# Editing an antibody Fv against Gar1

The target is the H/ACA RNA-protein complex component Gar1 from Candidatus Methanomassiliicoccus intestinalis.

Target sequence: MKFLGTVSKINYDGKLIVRGSFAPNPRDRIVDNRNKPVGQVGRVFGPVDSPYILVRPNGKGGMLSLIGKQVYIEEVTYNAKGKRRDRRN

Starting Fv, numbered sequentially along each chain: VH: EVQLVQSGAEVKKPGESLKISCKGSGYNFANSEVGWVRQMPGKGLEWMGVIYVAQSVTRYSPSFQGQVTISADKSISTAYLQWSSLKASDTAMYYCARELLHLDPDDFYVALDVWGKGTTVTVSS VL: QSVLTQPPSASGTPGQRVTISCSGSSSNIGINSVYWYQQLPGTAPKLFIYRNNQRASGVPDRFSGSKSGTSASLAISGLRSEDEADYYCAAEDDSSFSDVFGTGTKVTVL

Co-folded model of the target and the binder:
Amino acid sequence: MKFLGTVSKINYDGKLIVRGSFAPNPRDRIVDNRNKPVGQVGRVFGPVDSPYILVRPNGKGGMLSLIGKQVYIEEVTYNAKGKRRDRRN
Amino acid sequence: EVQLVQSGAEVKKPGESLKISCKGSGYNFANSEVGWVRQMPGKGLEWMGVIYVAQSVTRYSPSFQGQVTISADKSISTAYLQWSSLKASDTAMYYCARELLHLDPDDFYVALDVWGKGTTVTVSS
Amino acid sequence: QSVLTQPPSASGTPGQRVTISCSGSSSNIGINSVYWYQQLPGTAPKLFIYRNNQRASGVPDRFSGSKSGTSASLAISGLRSEDEADYYCAAEDDSSFSDVFGTGTKVTVL
Repeated sequence: MKFLGTVSKINYDGKLIVRGSFAPNPRDRIVDNRNKPVGQVGRVFGPVDSPYILVRPNGKGGMLSLIGKQVYIEEVTYNAKGKRRDRRN
Repeated sequence: EVQLVQSGAEVKKPGESLKISCKGSGYNFANSEVGWVRQMPGKGLEWMGVIYVAQSVTRYSPSFQGQVTISADKSISTAYLQWSSLKASDTAMYYCARELLHLDPDDFYVALDVWGKGTTVTVSS
Repeated sequence: QSVLTQPPSASGTPGQRVTISCSGSSSNIGINSVYWYQQLPGTAPKLFIYRNNQRASGVPDRFSGSKSGTSASLAISGLRSEDEADYYCAAEDDSSFSDVFGTGTKVTVL
């Protein structure tokens, strides 16, 4: 899993605001440090090296506990054995 | 002043390619998203898709995925909407609009707050 | 794909209150903010309401928005001839990862 950034806030619509270290792709799956599902990337704004990322959370409720947590892009492994494809876009 | 200036009207034949433009000024164009909206004659607004200009990351409405290409050149603050092969049904007004993340002391929200004047595209034999 | 449903028209005389409904689903209006746009004849749309009930800069206070469940409403109190326009609701739709507009309502001042 690749470090994305930290959950800074939850907006009016219950979307997670992540301050990222890079711009991910829409629909990229987001996990916590234990590879547990958090959500999917919806929108990306701001500077390319420090973007704001709106994440649609997977779960219902409990989202305040995510504020301050580090989150990661779920990595899709590509190898010579032809496993999974890149799901970016 | 924040502005989006769109390219002029186009008259085309079916099968021709077309690339129309939307140039932003008065703000940090690269840090925002630029959305495209279609309005067929006498019809309502249809959201086509959006681009995060800084990284050229696009998102399309299911109805328009594979039908058009949205792109941008951040060095000249310009977004583009492009067809490889126009159809008569592509005859419409096309608007670009800024989707900007607005920061509120208590919350964050996104709005289509600045619109271009539109580009009329006419496709006829 | 998903579209928000609006009445095709609404009308009133000057000074009256007109309301415009906007019907969506649990994947859009039910969980996301509603926006309203005014489109005067021959012009580009203009943002009027954001975050369900907040007026954009320069929008008169006779315009108000509300949301309940999977539906939203735009109200125009003290109707004026300059309010004659098309009005569109909009919301993000989580099921399609896209924005959706309403079908539009033409407001006529009699």

All structures and effects on binding come from computational prediction, not measurement.

## CDR-L3 and the target's arginines

The first candidate changes light-chain glutamate 92 to lysine and phenylalanine 97 to isoleucine, and is a far poorer predicted binder. No reliable pose emerges. In the parent sequence, Glu92 pairs with target Arg43 while Phe97 rests against target Arg27, Gln40 and Arg56. Charge repulsion from lysine is plausible, though the edits are not separated.

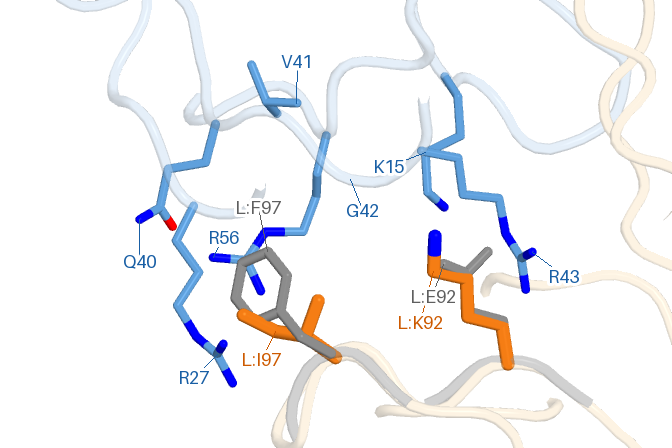
Light-chain phenylalanine 97 to isoleucine and glutamate 92 to lysine, overlaid on the earlier pose near target Arg27, Arg43 and Arg56, with old side chains gray, new ones orange and target residues blue. These views use one predicted model apiece and draw its polar contacts as dashes; the discussion ignores those that don't recur across predictions.

## CDR-H2 and the Val44–Gly46 stretch

Heavy-chain tyrosine 52 and phenylalanine 108 both change to leucine, giving a much poorer predicted binder that cannot be placed confidently. Tyr52 had covered target Ala23, Val44 and Phe45 and hydrogen-bonded to the Gly46 backbone, which leucine's side chain cannot do. Phe108 had lain against target Lys9, Ile17 and Tyr52.

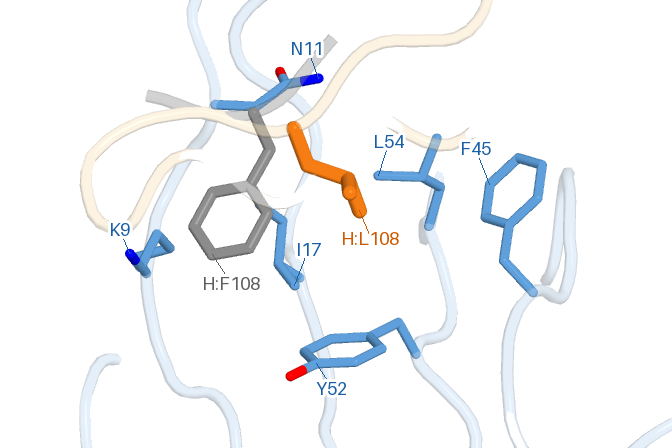
Heavy-chain phenylalanine 108 to leucine, near target Lys9, Ile17 and Tyr52.

Pairing heavy-chain tyrosine 52 to leucine with light-chain asparagine 32 to tyrosine also yields a far poorer predicted binder. The pose is again uncertain, and the residue that hydrogen-bonded to target Lys15, Asn32, is gone. The shared leucine is suspect, but is never tested alone.

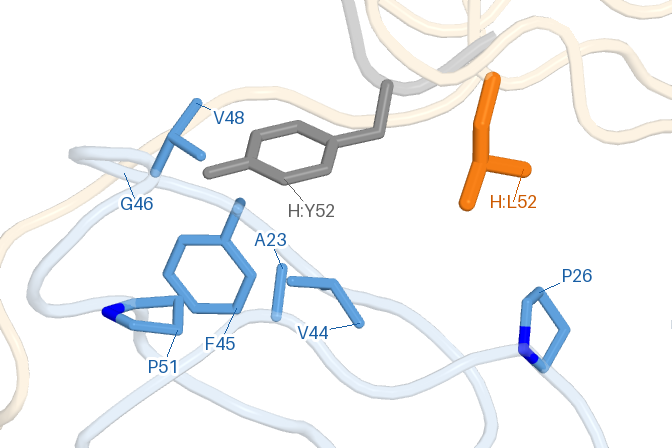
Heavy-chain tyrosine 52 to leucine, near target Ala23, Val44, Phe45 and Gly46.

With heavy-chain tyrosine 52 to asparagine and light-chain serine 96 to aspartate, the candidate is a better predicted binder and becomes the parent sequence. Asn52 gives up the ring's packing but hydrogen-bonds to the target Val44 backbone, and CDR-H3 gains contacts with target Lys9, Ile17 and Tyr52. Asp96, like the serine, only grazes target Arg27, though its charge may suit this basic surface.

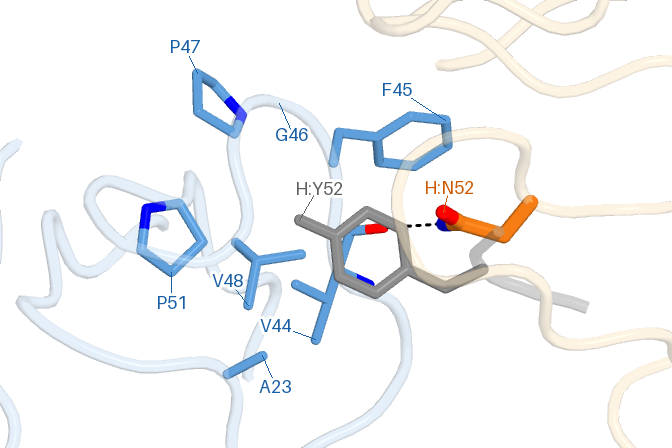
Heavy-chain tyrosine 52 to asparagine, beside target Val44, Phe45 and Gly46.

## Around Arg43 and Phe45

Next come heavy-chain glutamate 33 to asparagine and light-chain phenylalanine 97 to leucine. This better predicted binder is carried forward. Asn33 trades a salt bridge to target Arg43 for a hydrogen bond to the Val44 backbone, still touching Phe45, while heavy-chain Glu99 settles against Arg43 and Phe45. Leu97 keeps target Arg27 but leaves Gly42 and Arg56. With other acids serving Arg43, a neutral amide may be more useful at position 33.

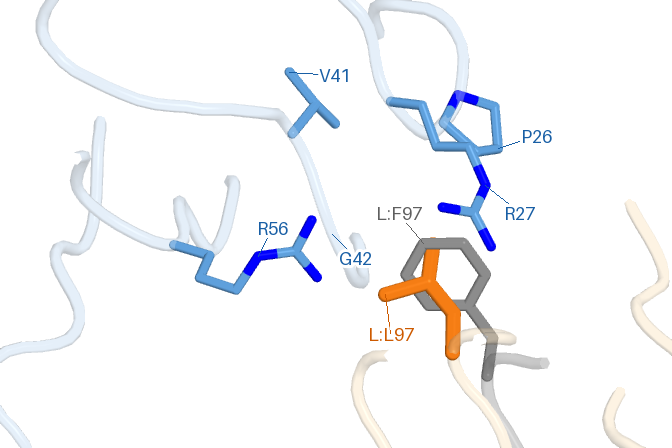
Light-chain phenylalanine 97 to leucine, near target Arg27, Gly42 and Arg56.

Changing heavy-chain glutamate 99 to arginine and light-chain asparagine 52 to phenylalanine produces a far poorer predicted binder. The salt bridge to target Arg43 becomes a meeting of positive charges, and heavy-chain Asn33 loses its backbone hydrogen bond. Light-chain position 52, previously just brushing target Tyr12, makes no lasting contact, so charge reversal is the likelier cause.

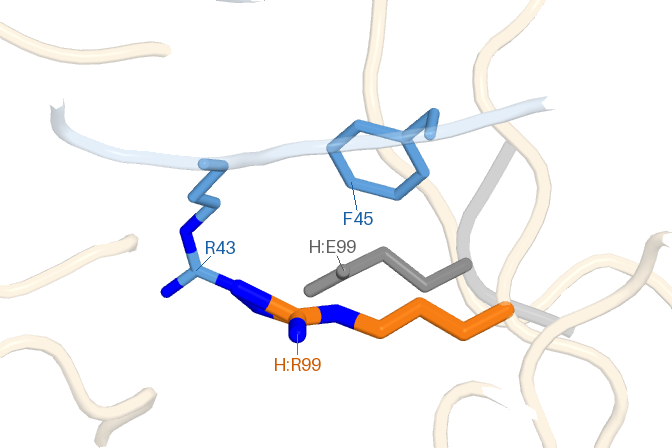
Heavy-chain glutamate 99 to arginine, beside target Arg43 and Phe45.

Heavy-chain asparagine 52 to valine, with light-chain asparagine 52 to methionine, makes a comparable predicted binder, and the parent sequence stays. Valine loses the hydrogen bond to target Val44, while methionine gains packing on target Tyr12. These effects may cancel, or both may be small.

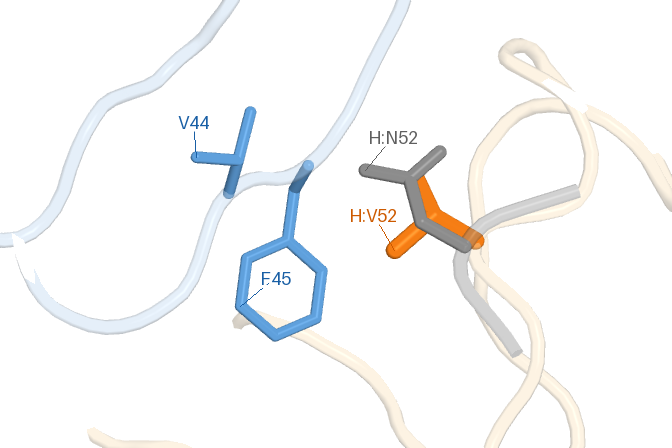
Heavy-chain asparagine 52 to valine, near target Val44 and Phe45.

## CDR-H3 and the hydrophobic patch

A much poorer predicted binder results from heavy-chain leucine 101 to tyrosine and light-chain serine 98 to glutamate. Leu101 sits among target Ile17, Phe45, Tyr52 and Leu54. Tyrosine keeps the aromatic neighbors and reaches Gly46 but loses Ile17 and Leu54, suggesting a worse fit. Glu98 lacks even the serine's faint contact with target Arg43.

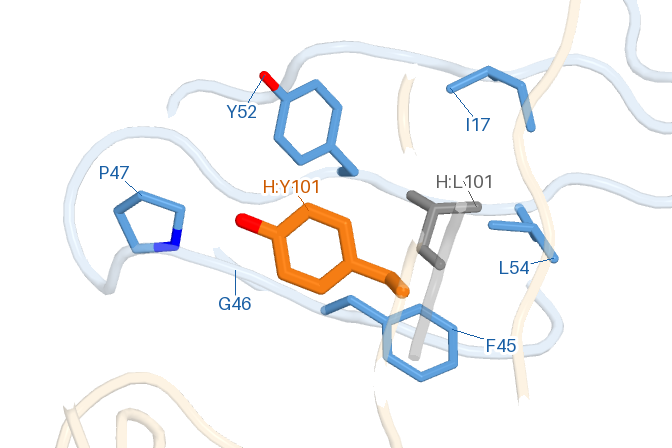
Heavy-chain leucine 101 to tyrosine, among target Ile17, Phe45, Tyr52 and Leu54.

The candidate with heavy-chain leucine 101 to asparagine and light-chain serine 95 to aspartate is likewise a far poorer predicted binder. Polar Asn101 retains only target Phe45. Asp95 exchanges a backbone hydrogen bond with target Arg27 for a salt bridge to Arg56, which apparently cannot make up for the lost hydrophobic packing.

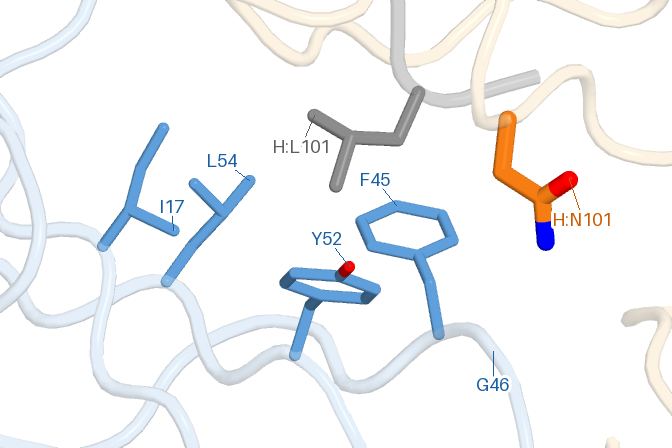
Heavy-chain leucine 101 to asparagine, near target Ile17, Phe45, Tyr52 and Leu54.

## The heavy chain from Arg43 to Pro47

Heavy-chain asparagine 52 to tyrosine and arginine 59 to threonine together give a better predicted binder, the new parent sequence. The restored tyrosine swaps the hydrogen bond to target Val44 for one to the Gly46 backbone and lies against Val44 and Phase-adjacent Phe45. Arg59 had pressed a like charge against target Arg43. Threonine scarcely reaches it, and heavy-chain Trp47 and Val50 now pack there. Relieved repulsion and aromatic packing may both contribute.

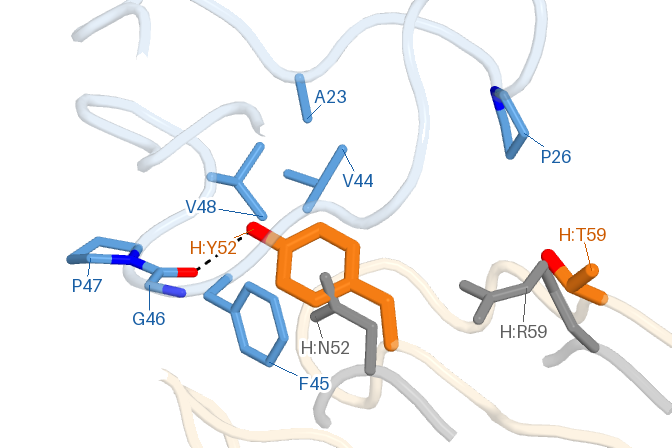
Heavy-chain asparagine 52 to tyrosine and arginine 59 to threonine, with target Pro26, Val44, Phe45 and Gly46.

Changing heavy-chain asparagine 31 to lysine and aspartate 104 to asparagine leaves a similar predicted binder, which is not kept. Lys31 loses the backbone hydrogen bond and packing at target Gly46 and Pro47, suggesting these are dispensable. Position 104 still bonds to target Lys9 through its backbone, which needs no side-chain charge.

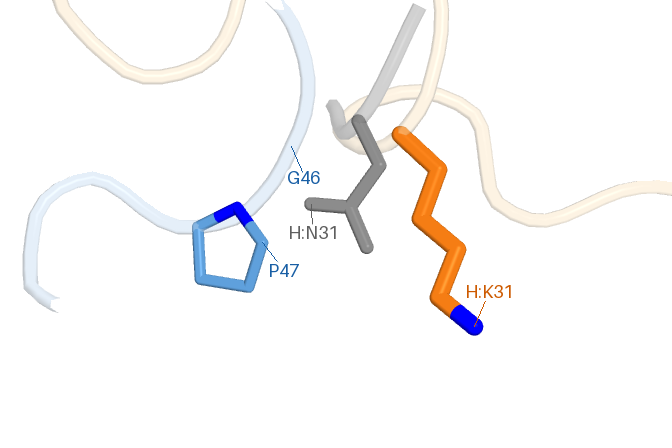
Heavy-chain asparagine 31 to lysine, near target Gly46 and Pro47.

## The Lys9–Asp13 edge and the Val44 backbone

Heavy-chain aspartate 107 to asparagine and phenylalanine 108 to aspartate make neither a better nor a poorer predicted binder, so the parent sequence stands. The broad packing of Phe108, from target Lys9 to Ile17 and Leu54, largely disappears. Asp108 instead forms a salt bridge with Lys9 and takes over the Asn11 contact and Tyr12 backbone hydrogen bond that position 107 relinquishes. Polar contacts seem able to compensate here.

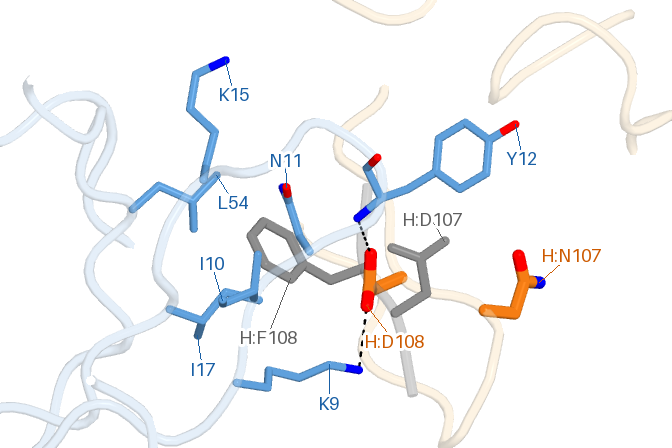
Heavy-chain phenylalanine 108 to aspartate and aspartate 107 to asparagine, near target Lys9, Asn11 and Tyr12.

Heavy-chain asparagine 33 to isoleucine, with light-chain serine 33 to valine, gives a far poorer predicted binder. No dependable pose remains. The asparagine had hydrogen-bonded to the target Val44 backbone and the serine to target Asp13. Neither branched hydrocarbon side chain can do this, and either loss could be responsible.

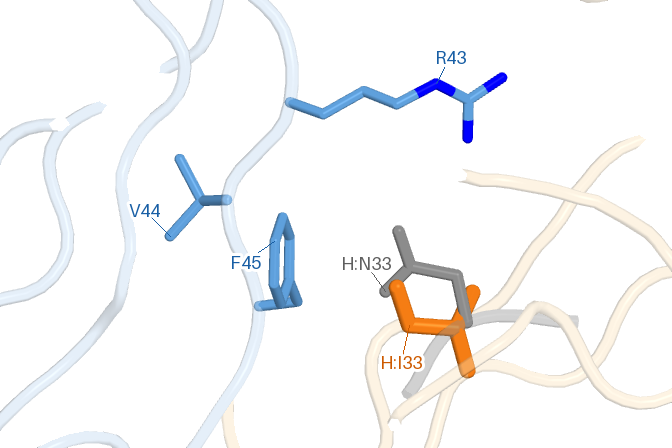
Heavy-chain asparagine 33 to isoleucine, near target Arg43, Val44 and Phe45.

## The central strand and its flanks

The candidate carrying heavy-chain valine 50 to aspartate and light-chain asparagine 52 to methionine is a poorer predicted binder. Val50 had packed against target Arg43. Aspartate hardly touches it and forms no salt bridge, and heavy-chain Trp47 loses its contact too. Methionine, tolerated earlier, makes no stable contact, so an unpaired charge at position 50 is the likelier problem.

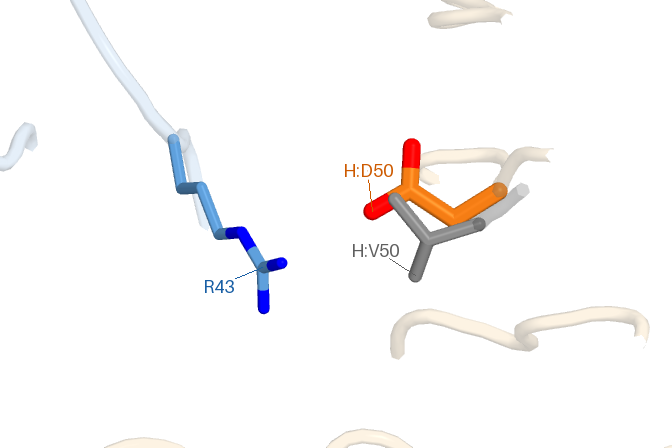
Heavy-chain valine 50 to aspartate, near target Arg43.

Changing heavy-chain serine 32 and leucine 101 to proline also gives a poorer predicted binder. Ser32 had only skimmed target Phe45, whereas Leu101 occupied the hydrophobic patch. Neither proline holds a contact, and heavy-chain Asn33 and Glu99 leave Phe45. Lost packing and a constrained backbone are both possible causes.

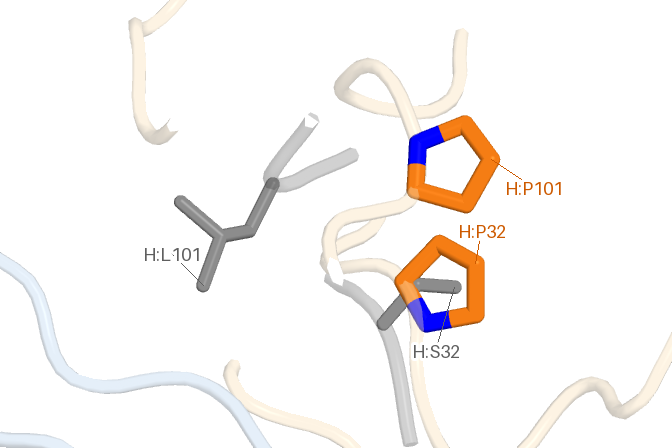
Heavy-chain leucine 101 and serine 32 to proline, with the old binder overlaid on the new pose and no target residue near enough to draw.

With heavy-chain serine 32 to histidine and light-chain aspartate 94 to serine, the candidate is about as good a predicted binder as the parent sequence, which is retained. His32 loses a marginal contact with target Phe45. Ser94 gives up salt bridges to target Lys15 and Arg56 but keeps the backbone hydrogen bond and packing with Arg56, so the charge seems optional.

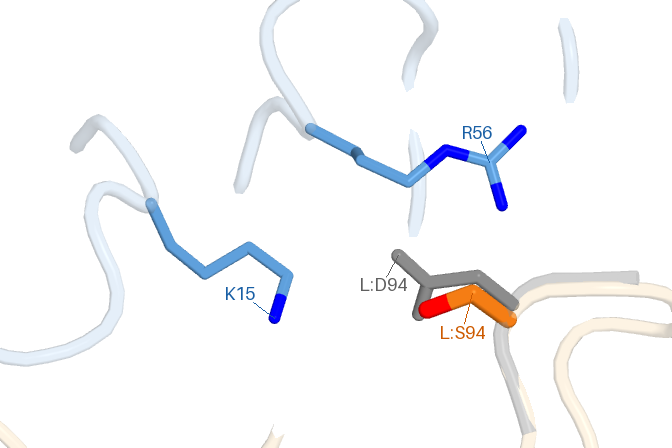
Light-chain aspartate 94 to serine, near target Lys15 and Arg56.

## The interface as a whole

The best design is a far better predicted binder than the start, with a confidently modelled interface. It carries heavy-chain glutamate 33 to asparagine and arginine 59 to threonine, plus light-chain serine 96 to aspartate and phenylalanine 97 to leucine. Heavy-chain position 52 is tyrosine again.

Final sequence: VH: EVQLVQSGAEVKKPGESLKISCKGSGYNFANSNVGWVRQMPGKGLEWMGVIYVAQSVTTYSPSFQGQVTISADKSISTAYLQWSSLKASDTAMYYCARELLHLDPDDFYVALDVWGKGTTVTVSS VL: QSVLTQPPSASGTPGQRVTISCSGSSSNIGINSVYWYQQLPGTAPKLFIYRNNQRASGVPDRFSGSKSGTSASLAISGLRSEDEADYYCAAEDDSDLSDVFGTGTKVTVL

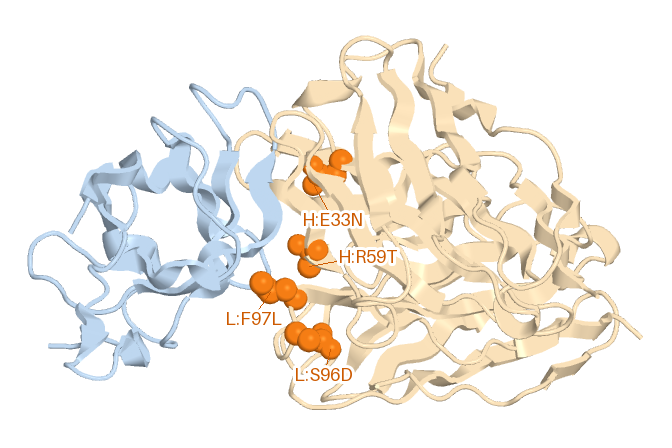
The final complex, with target pale blue, binder pale orange and side chains that differ from the start as orange spheres.

Although every candidate combines edits, the predictions favor a consistent pattern. Target Arg43 suits acidic partners at heavy-chain Glu99 and light-chain Asp99, with nonpolar packing from heavy-chain Trp47 and Val50. The patch of target Ile17, Phe45, Tyr52 and Leu54 prefers leucine at heavy-chain position 101. The target's Val44–Gly46 backbone suits hydrogen-bonding side chains such as heavy-chain Asn33 and Tyr52, while light-chain Ser33 serves target Asp13. Heavy-chain positions 31, 104, 107 and 108 and light-chain position 94 allow some latitude.

The predictions argue against positive charges beside target Arg43, an acid at heavy-chain position 50, tyrosine, asparagine or proline at heavy-chain position 101, leucine at heavy-chain position 52, and making position 33 hydrophobic in both chains.